The target is the alkaline shock family protein YloU from Micrococcales.

Target sequence: MATTGKDPPLEVTEADTVAAAVLGCAGVARMHAGGIPPVATYLPGRRVAGVRLTDSAIEVAVVARPGVRVPTLDTEVRAALAPLARGRAVDVHVADIDMEG

Starting minibinder: MSEKELKALAKIFHFLKDRGLMKEHNGGYVPEPAKSFKEARAMKVFDEVMEKNEKDAMSEVLELYEEIEGVSEKELEEALKELENYLKR

Backbone model:
């Protein structure tokens, strides 16, 4: 398949695919950085914020856009991740609400 | 980052892995929940440095370097070599 990007392809990991799906949700302002413990994936040369993958779970942490209802955002994110879950639990953390959209 | 700061971060990375707090998964690492305040502090500091290399995080890195014991020079060198791959950009 021909490449269409301007940059050299980076290896796209499952963590990247999950982050992109979550960021595609209208109610998500950004992935949440930090926390205790952090929800993150550490890769050579980079860090994927807000995604933690194990054999049994997809865990994501997000910052909601202003005015977004948390149960609505939770449903939206779970729907976006359903095709990726492959039998894993999906854990969605709305860690913060953005104050100025 | 200075060579001393890199060594200190490598010591923290080794500490986290040795305690089972940084678990290898699909070519990367993911955090595990800590069971002590020292472990949680070390994980938080590591994450902050990996995100943005802030000055305040570096002073904490150096404090933890002095507090963590039982890491051989060989273990430190191995951790540093691996960590450098995660810091390249």
């Amino acid at each position: 398949m021909a490449t269409t990007g301007k940059d050299p392809p980076l290896e796209v990991t499952e963590a990247d695919t999950v982050a992109a799906a979550v960021l595609g949700c209208a109610g998500v302002a950004r992935m949440h950085a930090g926390g205790i413990p952090p929800v993150a994936t550490y890769l050579p040369g980079r860090r994927v914020a807000g995604v933690r993958l194990t054999d049994s779970a997809i865990e994501v942490a997000v910052v909601a856009r202003p005015g977004v209802r948390v149960p609505t955002l939770d449903t939206e994110v779970r729907a976006a991740l359903a095709p990726l879950a492959r039998g894993r639990a999906v854990d969605v953390h709305v860690a913060d609400i953005d104050m100025e959209g | 980052m200075s060579e001393k700061e890199l060594k200190a971060l490598a010591k923290i990375f080794h500490f986290l892995k040795d305690r089972g707090l940084m678990k290898e998964h699909n070519g990367g690492y993911v955090p595990e929940p800590a069971k002590s305040f020292k472990e949680a502090r070390a994980m938080k500091v590591f994450d902050e440095v990996m995100e943005k290399n802030e000055k305040d995080a570096m002073s904490e890195v150096l404090e933890l370097y002095e507090e963590i014991e039982g890491v051989s020079e060989k273990e430190l060198e191995e951790a540093l070599k691996e960590l450098e791959n995660y810091l390249k950009r």

All structures and effects described here are model predictions, with no experimental testing behind them.

Our model suggests that Pro31Leu + Asn85Asp strongly hinders recognition of the target, so the starting design remains the running best. On the binder's second strand, Leu31 keeps the proline's contacts with target Pro38 and Tyr42 and its backbone hydrogen bond to target Arg52. In the fourth helix, however, Asp85 loses the backbone hydrogen bond that Asn85 makes with target Gly45. Binder Met22 and Tyr29 also stop packing against target Tyr42, and binder Met43 leaves target Pro38, so the cost may lie in a general loosening of the interface.

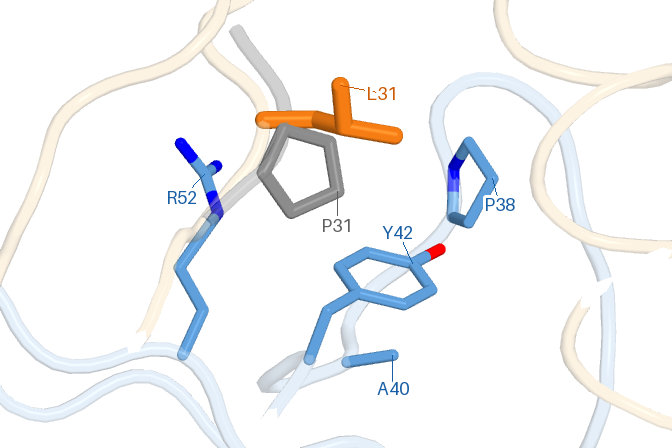
Pro31Leu near target Pro38, Ala40, Tyr42 and Arg52, with the old side chain gray, the new one orange and target residues blue. Throughout, dashed lines are the polar contacts of just the one model drawn; some don't hold up in repeat predictions, and the text doesn't count them.

Phe46Met + Glu51Tyr in the binder, compared with the running best, produces much looser predicted binding. Both positions are in the second helix, where Phe46 rests against target Tyr42 and Glu51 against target Arg47. The variant cannot be placed reliably on the target, so there are no new contacts to read. Giving up an aromatic partner for the tyrosine and a negative charge beside the arginine could each contribute.

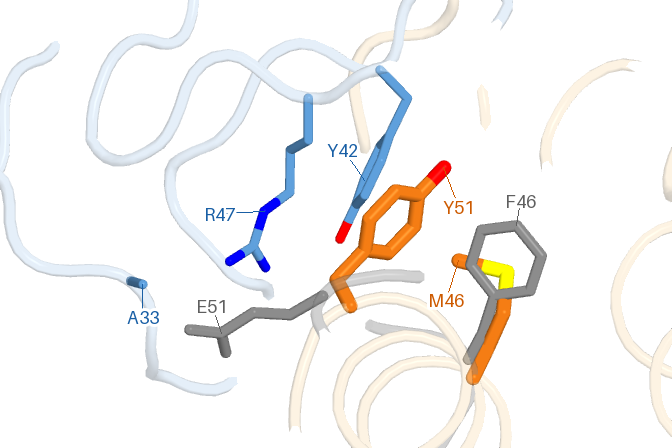
Phe46Met + Glu51Tyr with target Ala33, Tyr42 and Arg47.

Predicted affinity for the target after Asp47Ala + Tyr86Phe is reduced. Binder Asp47, in the second helix, touches target Pro38 and Tyr42, hydrogen bonds to that tyrosine and forms a salt bridge with target Arg47. Alanine keeps only the Pro38 contact. Elsewhere, binder Lys44 reaches target Ile36, while binder Tyr29 loses its packing against target Tyr42. Since Phe86 in the fourth helix preserves the original contacts with target Tyr42 through Gly45, the missing carboxylate is the likelier cause.

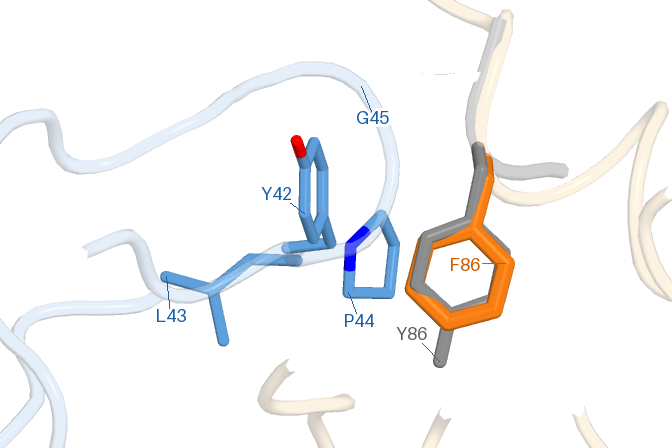
Tyr86Phe beside target Tyr42, Leu43, Pro44 and Gly45.

The model suggests that Tyr29Trp + Asp47Val greatly hinders recognition. Trp29, on the second strand, retains both the backbone hydrogen bond and the packing with target Tyr42. Valine has no polar group to stand in for the aspartate and touches only target Pro38. Binder Met22, Met43 and Phe46 lose their contacts too. New interactions, including hydrogen bonds from binder Asn26 to target Glu14 and from binder Glu51 to target Tyr42, apparently cannot compensate.

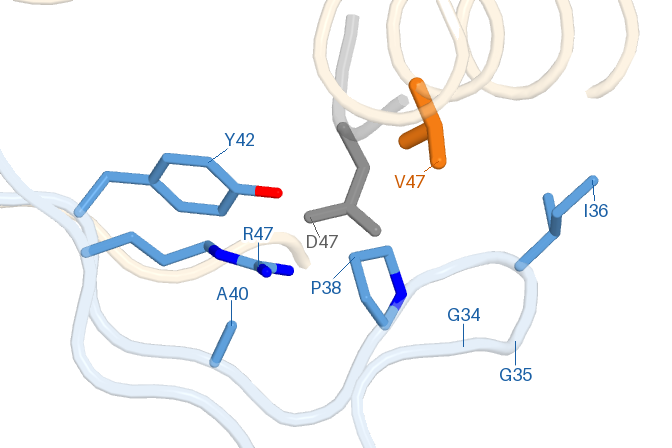
Asp47Val among target Gly34, Gly35, Ile36, Pro38, Ala40, Tyr42 and Arg47.

Compared with the running best, Glu32Gln + Lys88Ser produces looser computed binding. Binder Glu32, in the loop after the second strand, forms a salt bridge with target Arg52. Neutral glutamine only grazes that arginine, and binder Val30 loses contact with it as well. Position 88, in the fourth helix, hardly reaches target Gly45 with either side chain, which points to the charge at position 32 as the important loss.

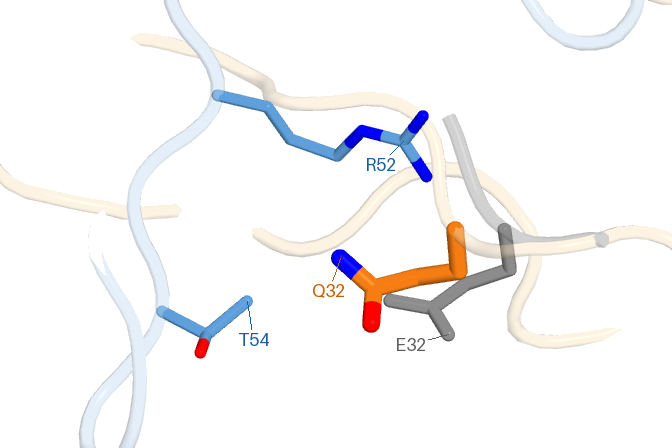
Glu32Gln with target Arg52 and Thr54.

Modelled affinity after Pro31Ala + Asp47Glu is sharply reduced, and no dependable binding arrangement emerges. Alanine offers less surface than proline to target Pro38 and Tyr42. Glutamate keeps the aspartate's charge, but its extra methylene may misplace the carboxylate relative to target Tyr42 and Arg47. Either explanation is plausible, and this pair cannot separate them.

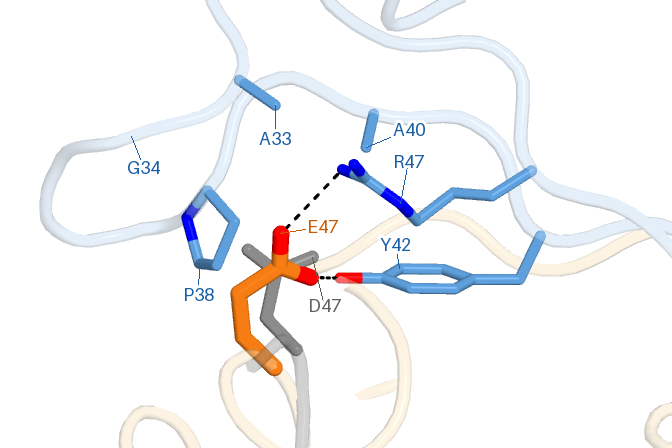
Asp47Glu with target Ala33, Gly34, Pro38, Ala40, Tyr42 and Arg47.

Our model suggests that Pro31Phe + Arg89Lys hinders recognition. Phe31 maintains the proline's contacts, while the binder's terminal residue gives up only a glancing contact with target Gly45. Binder Asn26 gains a hydrogen bond to target Glu14, but binder Met22 and Tyr29 no longer pack against target Tyr42. The Leu31 variant loses that same packing, so a bulky hydrophobic residue here may disturb its neighbours around the tyrosine.

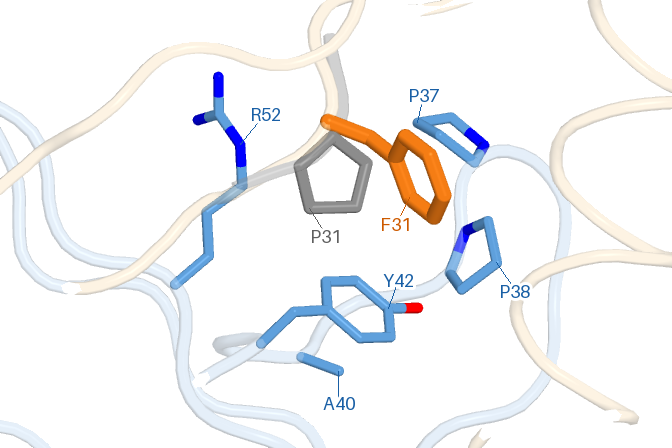
Pro31Phe near target Pro37, Pro38, Ala40, Tyr42 and Arg52.

Phe46Ser + Glu51Gln, set against the running best, produces far looser predicted binding. The model finds no trustworthy placement for this variant. Serine is probably too small and polar to replace the phenyl ring against target Tyr42, and glutamine removes the negative charge next to target Arg47.

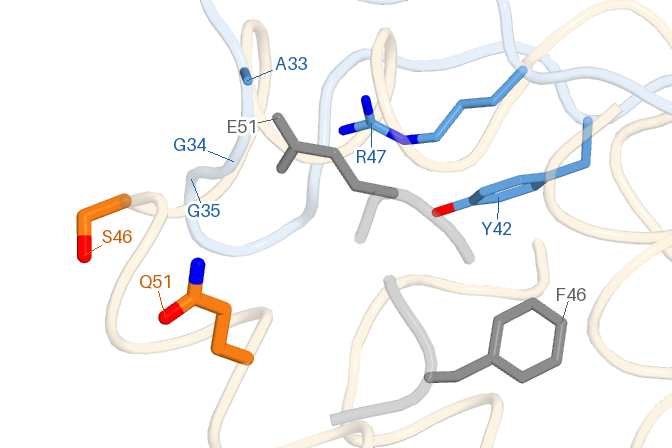
Phe46Ser + Glu51Gln overlaid on the earlier design's pose, with target Ala33, Gly34, Gly35, Tyr42 and Arg47.

Expected affinity after Glu51Gln + Tyr86His is reduced. Gln51 still lies against target Arg47. His86 keeps the contacts with target Leu43, Pro44 and Gly45 and adds a hydrogen bond to the Leu43 backbone, but the smaller ring no longer reaches target Tyr42. That gap or the lost charge could explain the result. Because Gln51 is compatible with a defined complex here, Ser46 looks like the larger problem in the previous variant.

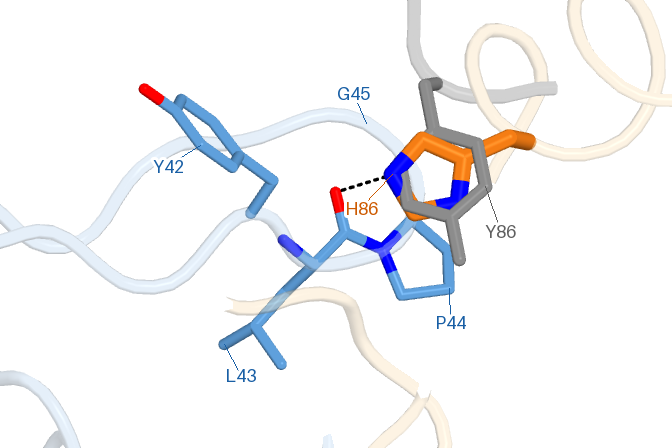
Tyr86His beside target Tyr42, Leu43, Pro44 and Gly45.

The model indicates that Tyr29Gln + Val30Lys severely hinders recognition. In the running best, Tyr29 pairs its backbone with target Tyr42 and packs against it, while Val30 sits against target Thr41 and Arg52. The variant has no convincing bound structure. Both original residues favor a strand conformation, so replacing them may weaken the pairing, and lysine would also bring a positive charge close to the target's arginine.

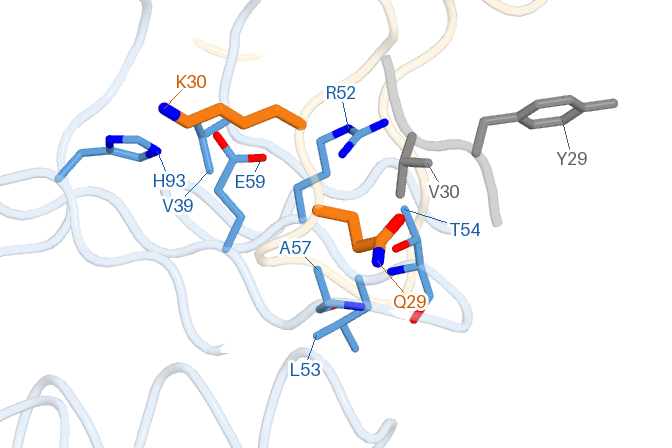
Tyr29Gln + Val30Lys overlaid on the earlier design's pose, with target Val39, Arg52, Leu53, Thr54, Ala57, Glu59 and His93.

Relative to the running best, which is still the starting design, His25Lys + Phe46Leu produces much looser modelled binding. His25, on the first strand, normally lies against target Leu53 and Thr54, and Phe46 against target Tyr42. The variant's position on the target is uncertain. Flexible lysine may fit less well than the flat histidine, and leucine may be an inadequate substitute for an aromatic ring despite being hydrophobic.

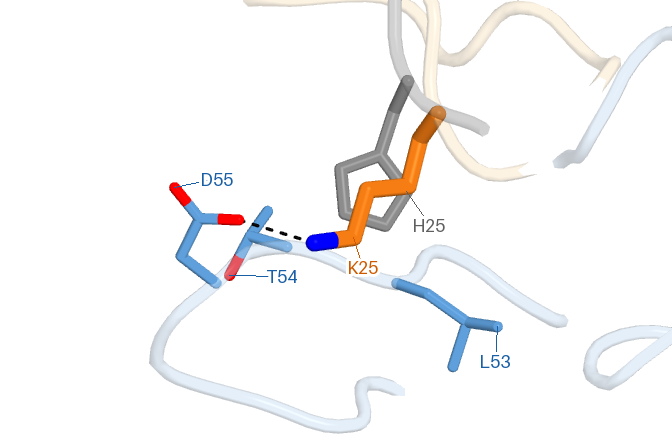
His25Lys with target Leu53, Thr54 and Asp55.

Predicted affinity after Pro31Asn + Met43Gln is improved, and this variant becomes the running best. Asn31 keeps the backbone hydrogen bond to target Arg52, touches target Pro37, and replaces the proline's packing with hydrogen bonds to target Tyr42 and the backbone of target Pro38. In the second helix, Gln43 only brushes these prolines, whereas Met43 packs against Pro38. The new hydrogen bonds are the likely benefit, since a compact amide can both donate and accept them, unlike the side chains of leucine, alanine or phenylalanine. Neither substitution is tested alone, however.

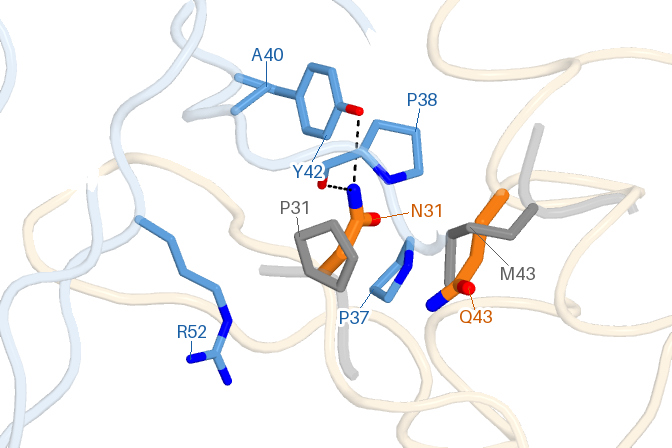
Pro31Asn + Met43Gln with target Pro37, Pro38, Ala40, Tyr42 and Arg52.

Our model suggests that adding Asp18Glu + Lys44Gln enhances recognition, so both join Asn31 and Gln43 in the running best. Position 18, in the first helix, has no lasting contact with the target before or after. Position 44, in the second, goes from skimming target Pro38 to skimming Gly35 as well. These contacts do not explain the gain. The effect may be indirect, as binder Met58 in the third helix now packs against target Tyr42.

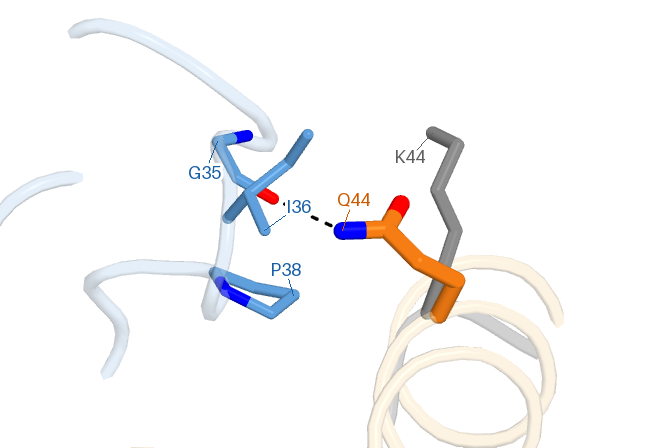
Lys44Gln near target Gly35, Ile36 and Pro38.

Glu54Asn + Met58Ile, compared with this new running best, produces much looser predicted binding. Binder Glu54, in a loop, makes a backbone hydrogen bond with target Arg46 and lies against both Arg46 and Arg47, while Met58 covers target Tyr42, Leu43 and Pro44. Neither replacement holds a contact, and binder Tyr86 takes over the patch that Met58 vacates. An acidic residue plausibly suits the arginines, and branched isoleucine may lack methionine's reach and flexibility.

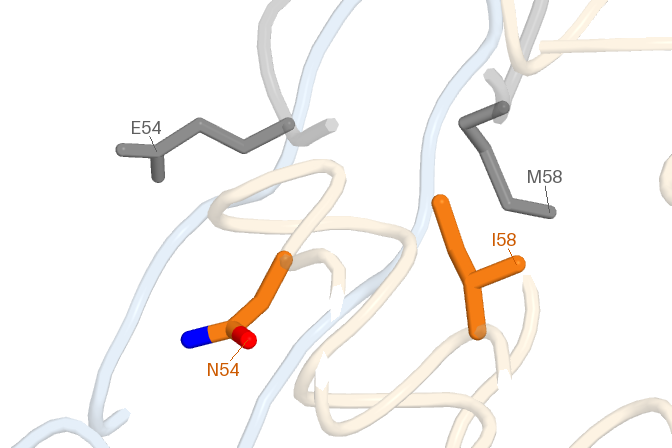
Glu54Asn + Met58Ile, with the earlier binder overlaid on the variant's pose.

Computed affinity after Glu32Asp + Met50Ile is greatly reduced. Asp32 loses the salt bridge to target Arg52, Ile50 in the second helix loses the methionine's contact with target Tyr42, and the binder shifts on the target. Both substitutions conserve chemical character while shortening the side chain's reach, which suggests that length matters at one or both sites.

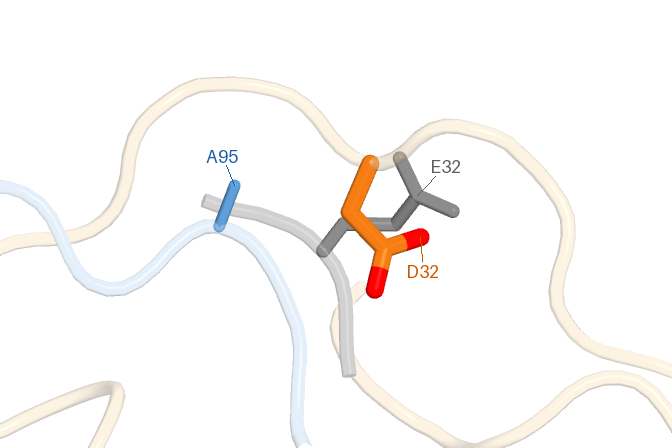
Glu32Asp with target Ala95, the earlier binder overlaid on the variant's pose.

The model suggests that Glu32Asp + Met58Ile strongly hinders recognition, leaving no well-defined complex. The substitutions alter both the binder's partner for target Arg52 and its cover over target Tyr42, Leu43 and Pro44. Each also appears in another variant that fares poorly, which fits a need for the longer glutamate and methionine without showing which matters more.

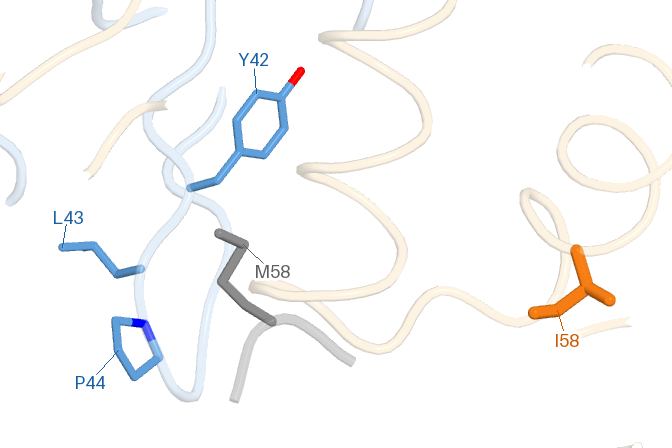
Met58Ile overlaid on the earlier design's pose, with target Tyr42, Leu43 and Pro44.

Against the running best, Phe46Val + Glu51Met produces looser predicted binding. Met51 preserves the packing against target Arg47, though without a complementary charge, and Val46 loses the contact with target Tyr42. Variants with methionine, serine, leucine or valine at binder position 46 all do worse, suggesting a preference for the aromatic ring, although each carries a second substitution.

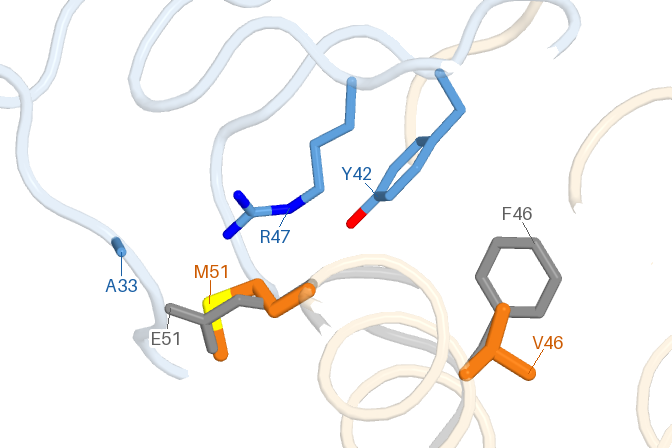
Phe46Val + Glu51Met with target Ala33, Tyr42 and Arg47.

The best design overall carries Asp18Glu + Pro31Asn + Met43Gln + Lys44Gln. It is predicted to bind far better than the starting design, and its interface is modelled with confidence.

Final sequence: MSEKELKALAKIFHFLKERGLMKEHNGGYVNEPAKSFKEARAQQVFDEVMEKNEKDAMSEVLELYEEIEGVSEKELEEALKELENYLKR

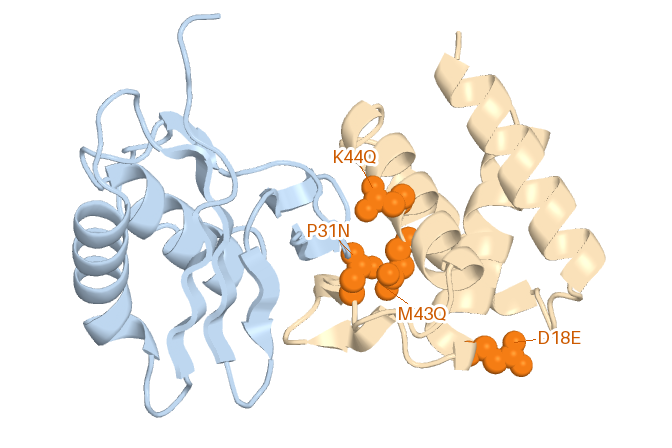
The whole final complex, with the target pale blue, the binder pale orange and the side chains that differ from the start as orange spheres.

The predictions favor a binder that surrounds target Tyr42. Binder Met22, Tyr29, Phe46, Met50 and Met58 supply aromatic and flexible hydrophobic packing, with Tyr29 also pairing backbone to backbone and Met58 extending over target Leu43 and Pro44. Short polar side chains, Asn31 and Asp47, provide hydrogen bonds to the same tyrosine.

Around that centre, they favor acidic residues facing the target's arginines: binder Glu32 at target Arg52, binder Asp47 and Glu51 at target Arg47, and binder Glu54 along target Arg46 and Arg47. The interface is completed by binder Val30 against target Thr41 and Arg52, binder His25 against target Leu53 through Asp55, and a hydrogen bond from binder Asn26 to target Glu14. Glutamine is accommodated at the peripheral binder positions 43 and 44.

With the caveat that every substitution comes in a pair, the predictions argue against bulky hydrophobic residues at binder position 31, losing the ring at 46, and neutralizing or resizing the acids at 32 and 47. They also disfavor long polar side chains at 29 and 30 and isoleucine in place of methionine at 50 or 58. On this surface, matching charge or hydrophobicity appears to be insufficient unless the side chain's length and shape fit as well.